# Antibody design against Pyrococcus abyssi QueD

The target was the putative 6-carboxy-5,6,7,8-tetrahydropterin synthase (QueD) of Pyrococcus abyssi.

Target sequence: MKRVVSIKRRIYWTKEFDSSHFLELEYESKCRRLHGHTYRVEVEIEGEPNEHGMIFDFNHLSELIKTLDHKVIVSEKWVRYEEGYVLIEKNDKLLKLPRSEVVVIDKPNVTAEYIAEWISERILENAGENVREIRVRVWEDPRSYAEITLTLKPQGS

Starting antibody Fv, numbered sequentially along each chain: VH: QVQLVESGGGVVQPGRSLRLSCTASGFTFSRYAMHWVRQAPAKGLEWVARISYDGSNKQYADSVKGRFTFSRDNSQDTLYLQLNSLRPEDTAVYYCAKVYYSGDWYFDYWGQGTMVTVSS VL: AIRMTQSPSSFSASTGDRVTITCRASQGISSYVAWYQQKSGKAPKFLIYAASTLQSGVPSRFSGSGSGTDFTLTINSLQSEDFATYYCQQYYSYPLTFGQGTRVEIT

This is the structural model for those sequences.
Amino acid sequence: MKRVVSIKRRIYWTKEFDSSHFLELEYESKCRRLHGHTYRVEVEIEGEPNEHGMIFDFNHLSELIKTLDHKVIVSEKWVRYEEGYVLIEKNDKLLKLPRSEVVVIDKPNVTAEYIAEWISERILENAGENVREIRVRVWEDPRSYAEITLTLKPQGS
Amino acid sequence: QVQLVESGGGVVQPGRSLRLSCTASGFTFSRYAMHWVRQAPAKGLEWVARISYDGSNKQYADSVKGRFTFSRDNSQDTLYLQLNSLRPEDTAVYYCAKVYYSGDWYFDYWGQGTMVTVSS
Amino acid sequence: AIRMTQSPSSFSASTGDRVTITCRASQGISSYVAWYQQKSGKAPKFLIYAASTLQSGVPSRFSGSGSGTDFTLTINSLQSEDFATYYCQQYYSYPLTFGQGTRVEIT
Repeated sequence: MKRVVSIKRRIYWTKEFDSSHFLELEYESKCRRLHGHTYRVEVEIEGEPNEHGMIFDFNHLSELIKTLDHKVIVSEKWVRYEEGYVLIEKNDKLLKLPRSEVVVIDKPNVTAEYIAEWISERILENAGENVREIRVRVWEDPRSYAEITLTLKPQGS
Repeated sequence: QVQLVESGGGVVQPGRSLRLSCTASGFTFSRYAMHWVRQAPAKGLEWVARISYDGSNKQYADSVKGRFTFSRDNSQDTLYLQLNSLRPEDTAVYYCAKVYYSGDWYFDYWGQGTMVTVSS
Repeated sequence: AIRMTQSPSSFSASTGDRVTITCRASQGISSYVAWYQQKSGKAPKFLIYAASTLQSGVPSRFSGSGSGTDFTLTINSLQSEDFATYYCQQYYSYPLTFGQGTRVEIT
């Protein structure tokens, strides 16, 4: 260790999930229709090992992505709730789906950018002071992704 | 570090109005749906209302629908609950509460509450 | 509306005791149950979500279990700071509803 100036540590994790969505757009686009993707999420976290020797628990990432898998993802702006159901009204659609089949996110639209942002925020909520950077990529298809990078300030002692 | 501070409670006669406020700090207020929950002295906790993160979508308990109006000002990190046509059964401590995220409706942070008493 | 019925309404216990509180829903609600602790004059404090998942910072002596209609909060070795009222809450559907509370008192 005498010749080493600094050590940077990063973990990488990835998983696919299948979800359906549609976009709210002011112009004609087939993305306004309900449709699905096999998304791929890549997560990179930089930091120091915690008291258990981990920067971040991979099981937490797995549990988070499981909540999106095989679900319809919608904006909170489009929904009403009836006993056991989510009613979705937007783009001339009226959908009534069991609550267990829908993920409601606090974003104005369900673009790859907002899905990535939503995921990054859930990761941040469970990140300790040992974490310095969270990077999330969400791929809608094999050729395109959206990326969010959160750079964290050290919390004071 | 999350703080929610309610105000505006008081003693009023039936049929009168009050406006409750809740000031938030320690989190990005504009990213979260917010709720009001009340607790009557002789009864348990009762969910009252929710408002979406941007204020565009609201939902109320049947017991207050048409009488209470929920709003928010994201530039001031403040919630408002307008209580109209108050009844004795509205007597309670009113809490503002934050959900963990918009898809899960359990309350990870609560304010200390403000007391509303409706009596003649 | 989904009714949540807690039992018992109150009981006395000593430090070190194992305490079990039950909550029953009037219909199946999967695991959409949260538990709260409330001390006199204070706001509720969040403990458990998804029936069994402890919030960060909650002591490991607390545990939750159940699915469907029957749910349990257990405190395995009661501490002096655990004397409080405990509430269950369903978040399966609106309106969100709470149990009537269980008060745990010192013997």

All structures here were predicted, and every binding outcome was computed from them rather than measured.

## The heavy-chain loops and their light-chain neighbours

Round 1 changed heavy-chain serine 56 to aspartate and serine 102 to glutamine in the starting antibody, which the model could not place reliably on the target. The variant was no more likely to bind, by the model, and its placement remained uncertain. The starting antibody stayed as the template, the best design so far.

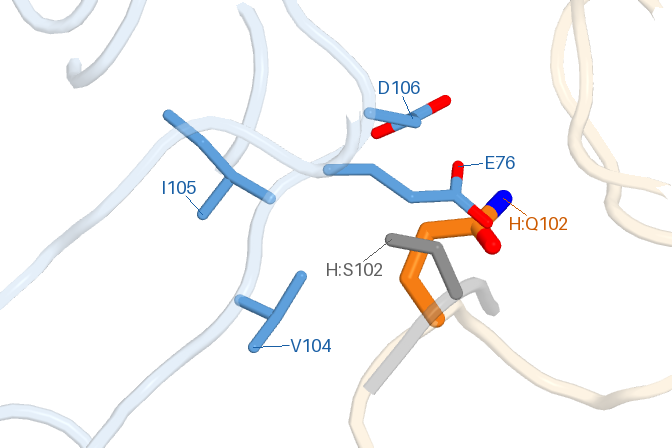
Heavy-chain serine 102 to glutamine near target Glu76, Val104 and Asp106, with the old side chain gray, the new one orange and target residues blue. Throughout, dashed lines are the polar contacts of just the one model drawn; the discussion ignores those that don't recur across predictions.

Round 2 changed heavy-chain asparagine 57 to phenylalanine and glutamine 59 to isoleucine, plus light-chain tyrosine 92 to glutamate. Predicted binding stayed equally poor, again without a reliable pose, and nothing was kept.

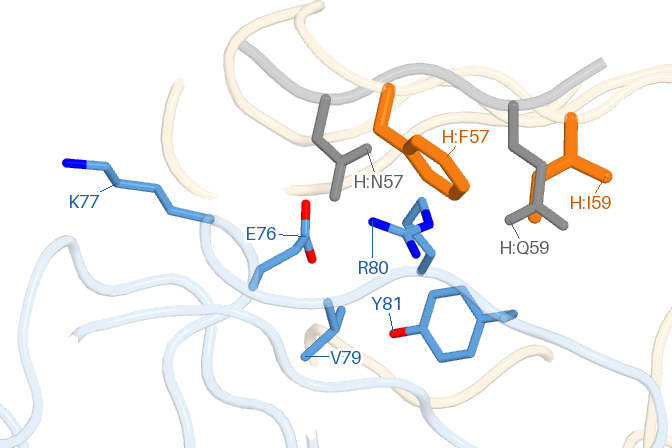
Heavy-chain asparagine 57 to phenylalanine and glutamine 59 to isoleucine, near target Glu76, Lys77 and Tyr81.

Round 3 changed heavy-chain arginine 31 to serine, alanine 33 to arginine, arginine 50 to tyrosine and aspartate 104 to glutamate, plus light-chain alanine 50 to lysine. The result was expected to be a far stronger binder and became the template.

Heavy-chain Ser31 hydrogen-bonded to target Lys107 and Glu121, while heavy-chain Arg33 formed a salt bridge with target Glu76 and a backbone hydrogen bond to Asp106. Heavy-chain Tyr50 and Glu104 only grazed target Tyr81 and Arg99, respectively, and light-chain Lys50 made no lasting contact. Ser31 and Arg33 looked the likeliest contributors, though neither was tested alone.

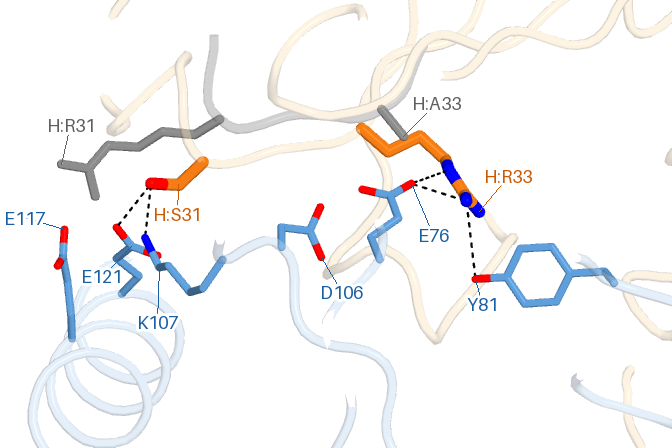
Heavy-chain arginine 31 to serine and alanine 33 to arginine, near target Glu76, Asp106, Lys107 and Glu121.

## Around heavy-chain CDR-H1 and CDR-H2

Round 4 changed heavy-chain tyrosine 50, which brushed target Tyr81, to threonine, and heavy-chain valine 99, which lacked stable contacts, to glutamate. The modelled interaction was about as strong, and the template stood. Neither new residue engaged the target. Elsewhere, heavy-chain Asp54 gained a salt bridge to target Lys77 while contacts with target Arg122 were lost, perhaps an even trade.

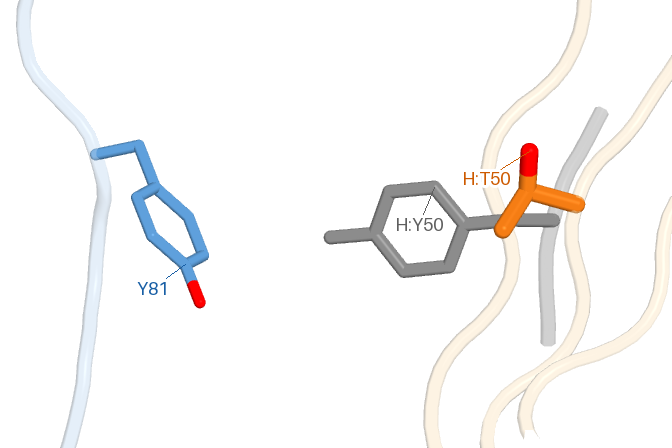
Heavy-chain tyrosine 50 to threonine, beside target Tyr81.

Round 5 paired heavy-chain tyrosine 50 to threonine with tyrosine 53 to serine. Tyr53 had rested against target Glu76, Lys77, Asp106 and Lys107. The pair was predicted to be probably harmful and was dropped. Ser53 hydrogen-bonded to target Glu76, which may not have made up for the ring's broad packing.

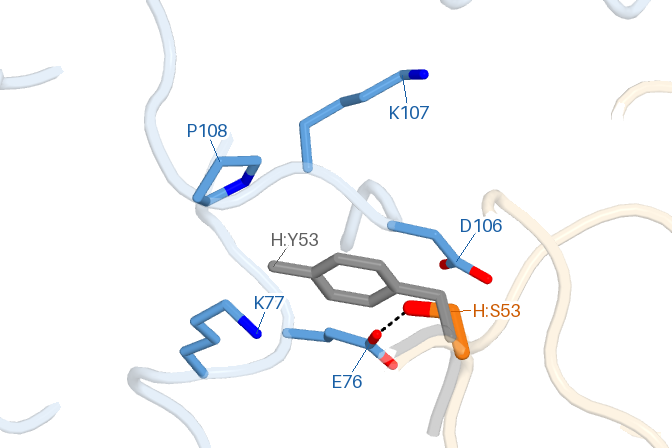
Heavy-chain tyrosine 53 to serine, near target Glu76, Lys77, Asp106 and Lys107.

Round 6 changed heavy-chain tyrosine 50 to valine and glutamine 59, which had no regular target partner, to tyrosine. The substitutions were predicted to be harmless but offered no gain and were not kept. Neither new residue held a target contact, suggesting that the glancing touch on target Tyr81 was dispensable.

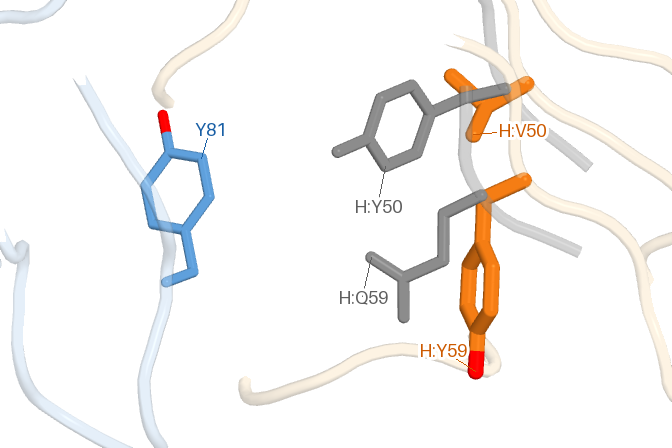
Heavy-chain tyrosine 50 to valine and glutamine 59 to tyrosine, beside target Tyr81.

Round 7 combined heavy-chain tyrosine 50 to threonine with serine 31 to aspartate. Ser31 had hydrogen-bonded to target Lys107 and Glu121. The modelled interaction got far weaker, and the template stood. Asp31 formed a salt bridge with target Lys107 but pressed its negative charge against Glu121. Since Thr50 had been tolerated earlier, this repulsion was the likely cause.

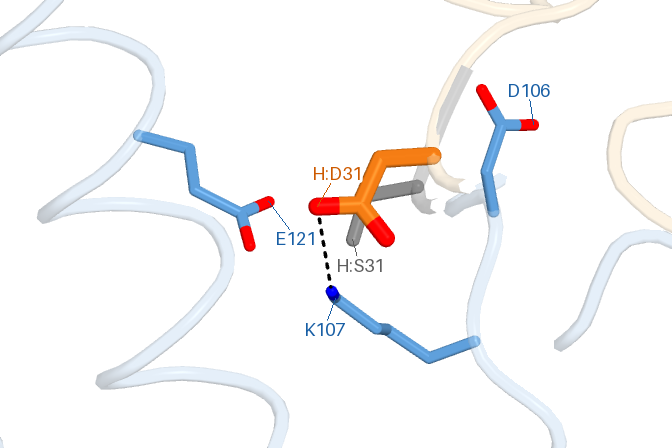
Heavy-chain serine 31 to aspartate, near target Asp106, Lys107 and Glu121.

Round 8 combined heavy-chain tyrosine 50 to threonine with serine 30 to aspartate. Ser30 had no stable target contact. This was predicted to improve binding, and both substitutions entered the template. Neither new residue engaged the target. Heavy-chain Val2 gained packing against target Glu125, and heavy-chain Asp54 bridged to target Lys77, but that bridge had also appeared in rounds 4 and 5. The contacts did not clearly explain the gain.

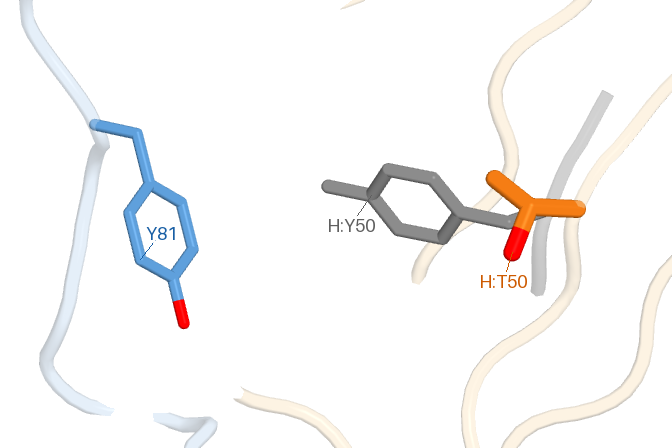
Heavy-chain tyrosine 50 to threonine, beside target Tyr81.

## Light-chain loops and heavy-chain CDR-H3

Round 9 changed light-chain glutamine 27 to asparagine and tyrosine 91 to tryptophan. Gln27 had grazed target Glu83, and the Tyr91 backbone had hydrogen-bonded to target Arg99. Predicted binding hardly moved, so neither was kept. Asn27 lost its touch, while Trp91 retained the bond and added packing against target Arg99. The backbone bond plausibly worked with either ring.

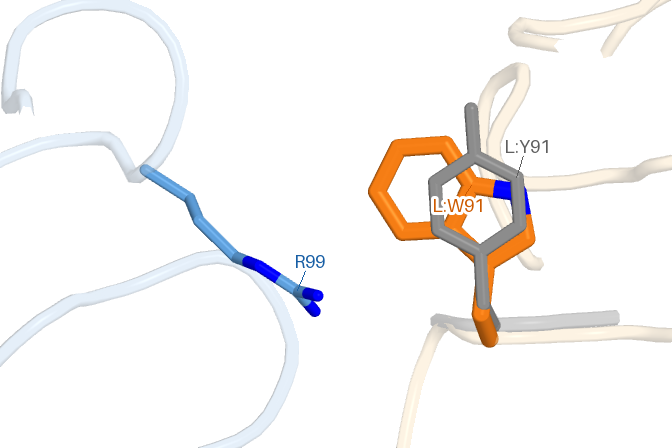
Light-chain tyrosine 91 to tryptophan, beside target Arg99.

Round 10 changed heavy-chain aspartate 30 back to serine and serine 102 to threonine. Ser102 had touched target Glu76 and hydrogen-bonded to Asp106. The variant was about as likely to bind, by the model, and was set aside. Thr102 still bonded to target Asp106 and added packing that included Val104 and Ile105, suggesting that either small hydroxyl side chain fitted.

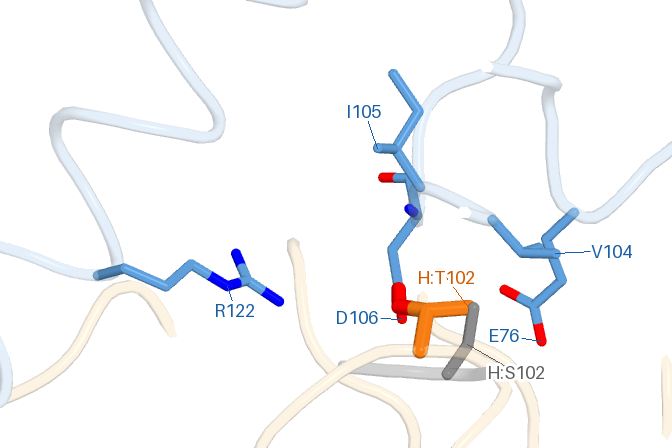
Heavy-chain serine 102 to threonine, near target Glu76, Val104, Ile105 and Asp106.

Round 11 changed heavy-chain aspartate 30 to serine and tyrosine 100 to histidine. Tyr100 had packed against target Leu64, Arg122 and Glu125, with a backbone hydrogen bond to Arg122. The variant was expected to be a far weaker binder and was discarded. It could no longer be placed reliably. Because Ser30 had been tolerated before, the smaller, more polar histidine probably failed to replace an anchoring ring.

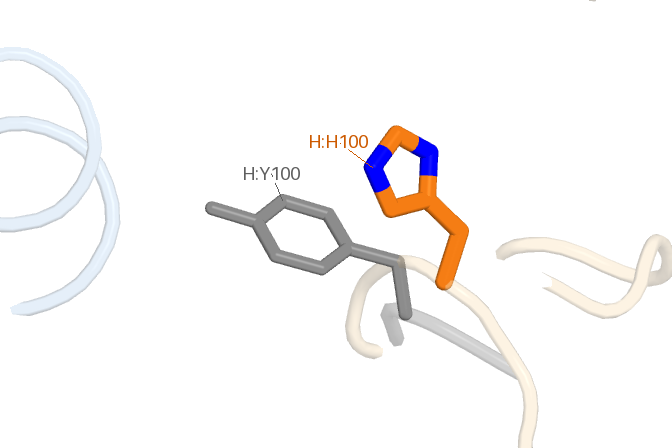
Heavy-chain tyrosine 100 to histidine, with the old binder laid onto the new pose and no target residue near enough to draw.

## The flanks of CDR-H1 and CDR-H2

Round 12 changed heavy-chain aspartate 30 to serine and lysine 58 to threonine; neither had a lasting target contact. The pair was predicted to impair binding severely and was dropped. The new residues also lacked contacts, but heavy-chain Ser31 lost its bond to target Lys107, among other shifts. Lys58 may have mattered through loop shape or overall charge, though direct contacts gave no explanation.

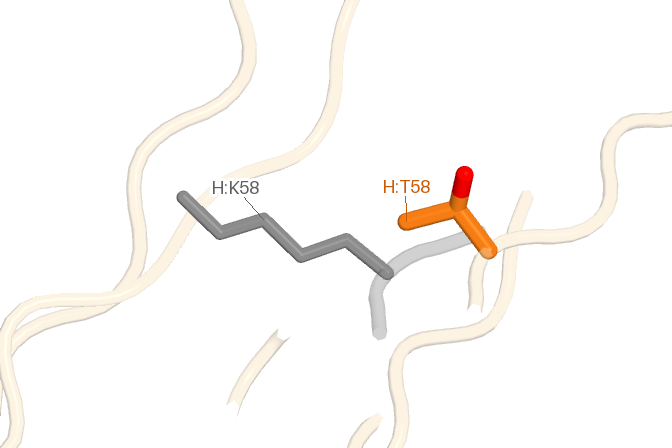
Heavy-chain lysine 58 to threonine, with no target residue near enough to draw.

Round 13 changed heavy-chain aspartate 30 to serine and phenylalanine 27 to tyrosine. Phe27 had skimmed target Leu124 and Glu125. The modelled interaction was essentially unchanged, and the template stood. Tyr27 only brushed target Leu124, its added hydroxyl apparently finding no target partner.

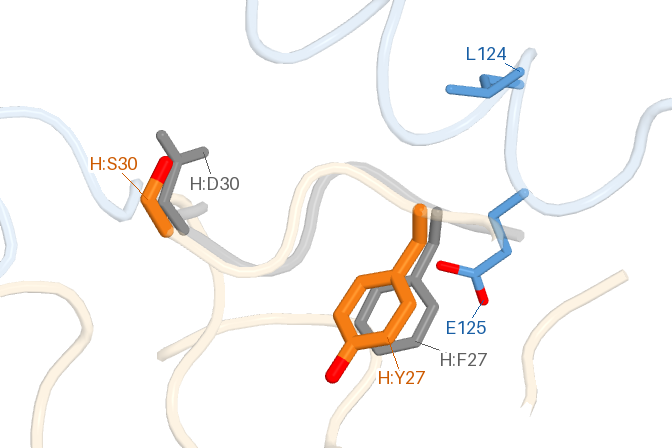
Heavy-chain phenylalanine 27 to tyrosine and aspartate 30 to serine, with target Leu124 and Glu125.

Round 14 changed heavy-chain aspartate 30 to serine and serine 56 to aspartate. Ser56 had hydrogen-bonded to target Lys77. The pair was predicted to be slightly helpful and was carried forward. Asp56 turned that bond into a salt bridge, the likely source of the gain. The same substitution had brought no predicted benefit in round 1, perhaps because no settled pose held it near the lysine.

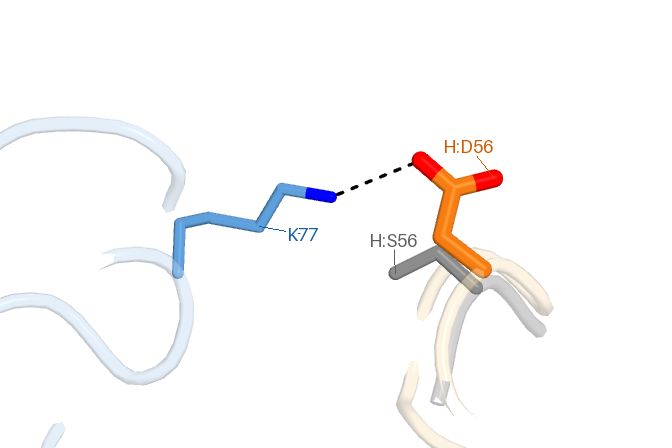
Heavy-chain serine 56 to aspartate, beside target Lys77.

## Heavy-chain loops around the target's strands and helices

Round 15 changed heavy-chain threonine 28 to isoleucine, asparagine 57 to lysine and glycine 103 to asparagine. Thr28 had touched target Glu121, Asn57 had no stable partner, and the Gly103 backbone had bonded to target Arg99. The design was more likely to bind, by the model, and became the template.

Ile28 extended its packing to target Leu124. Lys57 formed a salt bridge with target Glu76 and hydrogen-bonded to the backbones of Glu76 and Val79. Heavy-chain Asn103 kept the bond to target Arg99, packed against Tyr81 and Val104, and bonded to the Val102 backbone. Any of the substitutions could have contributed.

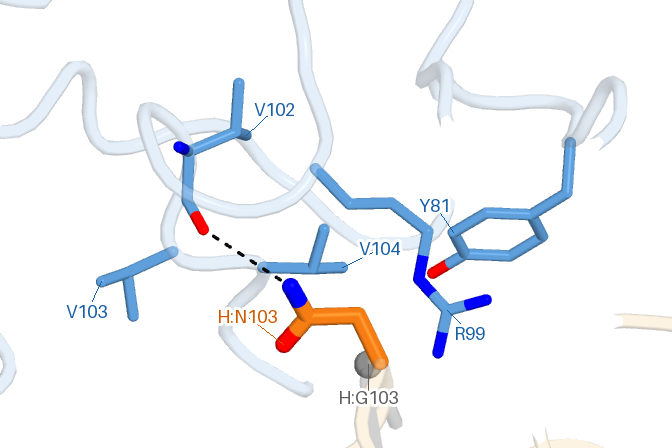
Heavy-chain glycine 103 to asparagine, near target Tyr81, Arg99, Val102 and Val104.

Round 16 changed only heavy-chain asparagine 103, which touched target Tyr81, Arg99, Val102 and Val104, to valine. The modelled interaction got weaker, so Asn103 stayed. Valine preserved the packing and the bond to target Arg99 but lost the bond to the Val102 backbone. That suggested the site rewarded a polar side chain over nonpolar bulk alone.

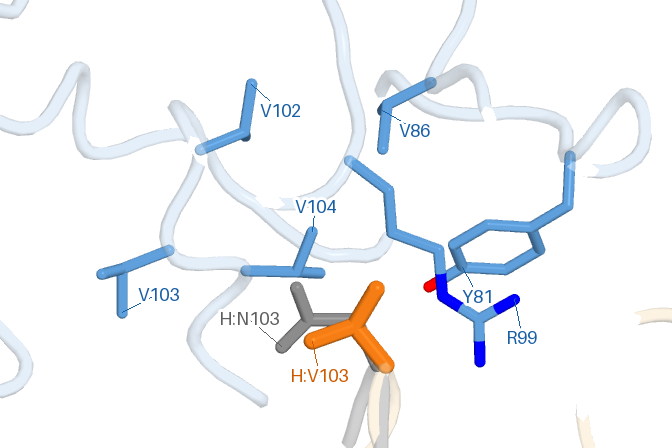
Heavy-chain asparagine 103 to valine, near target Tyr81, Arg99, Val102 and Val104.

Round 17 changed heavy-chain glutamate 104 to tryptophan and tryptophan 105 to isoleucine. Glu104 had grazed target Arg99, while Trp105 had lain against target Tyr81 and Arg99. The variant was expected to be a slightly weaker binder and was not kept. Trp104 packed against target Arg99 and Ser100, but Ile105 held no contact, so the relocated ring probably compensated only in part.

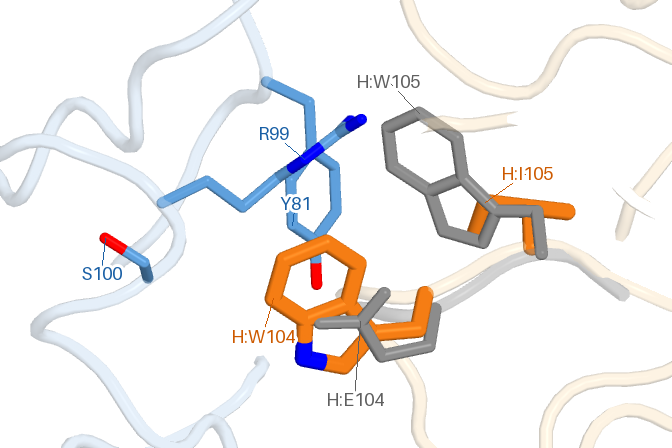
Heavy-chain glutamate 104 to tryptophan and tryptophan 105 to isoleucine, near target Tyr81, Arg99 and Ser100.

## The whole interface

The best design came from round 15. It had a confidently modelled interface and was expected to be a far stronger binder than the start.

Its sequence: VH: QVQLVESGGGVVQPGRSLRLSCTASGFIFSSYRMHWVRQAPAKGLEWVATISYDGDKKQYADSVKGRFTFSRDNSQDTLYLQLNSLRPEDTAVYYCAKVYYSNEWYFDYWGQGTMVTVSS VL: AIRMTQSPSSFSASTGDRVTITCRASQGISSYVAWYQQKSGKAPKFLIYKASTLQSGVPSRFSGSGSGTDFTLTINSLQSEDFATYYCQQYYSYPLTFGQGTRVEIT

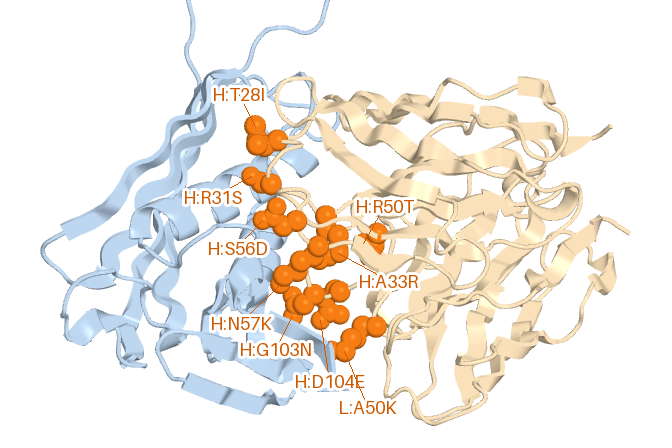
The final complex, with the target pale blue, the binder pale orange and side chains that differ from the start as orange spheres.

The predictions favored aromatic anchors on the heavy chain: Tyr100 against target Arg122 and Glu125 and, less decisively, Tyr53 across target Glu76, Lys77, Asp106 and Lys107, and Trp105 against target Tyr81 and Arg99. Heavy-chain Tyr101 covered target Leu64, Thr67 and Trp118 but was never varied.

Around these rings, they favored complementary charges, with heavy-chain Arg33 and Lys57 facing target Glu76, and heavy-chain Asp54 and Asp56 facing target Lys77. Neutral polar side chains suited other heavy-chain sites: serine at 31 between target Lys107 and Glu121, serine or threonine at 102 beside target Asp106, and asparagine at 103 for the target's Val102 backbone. Light-chain Tyr91 and Tyr92 held target Arg99 through their backbones.

On the heavy chain, the predictions argued against an acid at 31, histidine at 100, valine at 103 and probably a small residue at 53. They also cautioned against replacing heavy-chain Lys58, despite its lack of a stable target contact.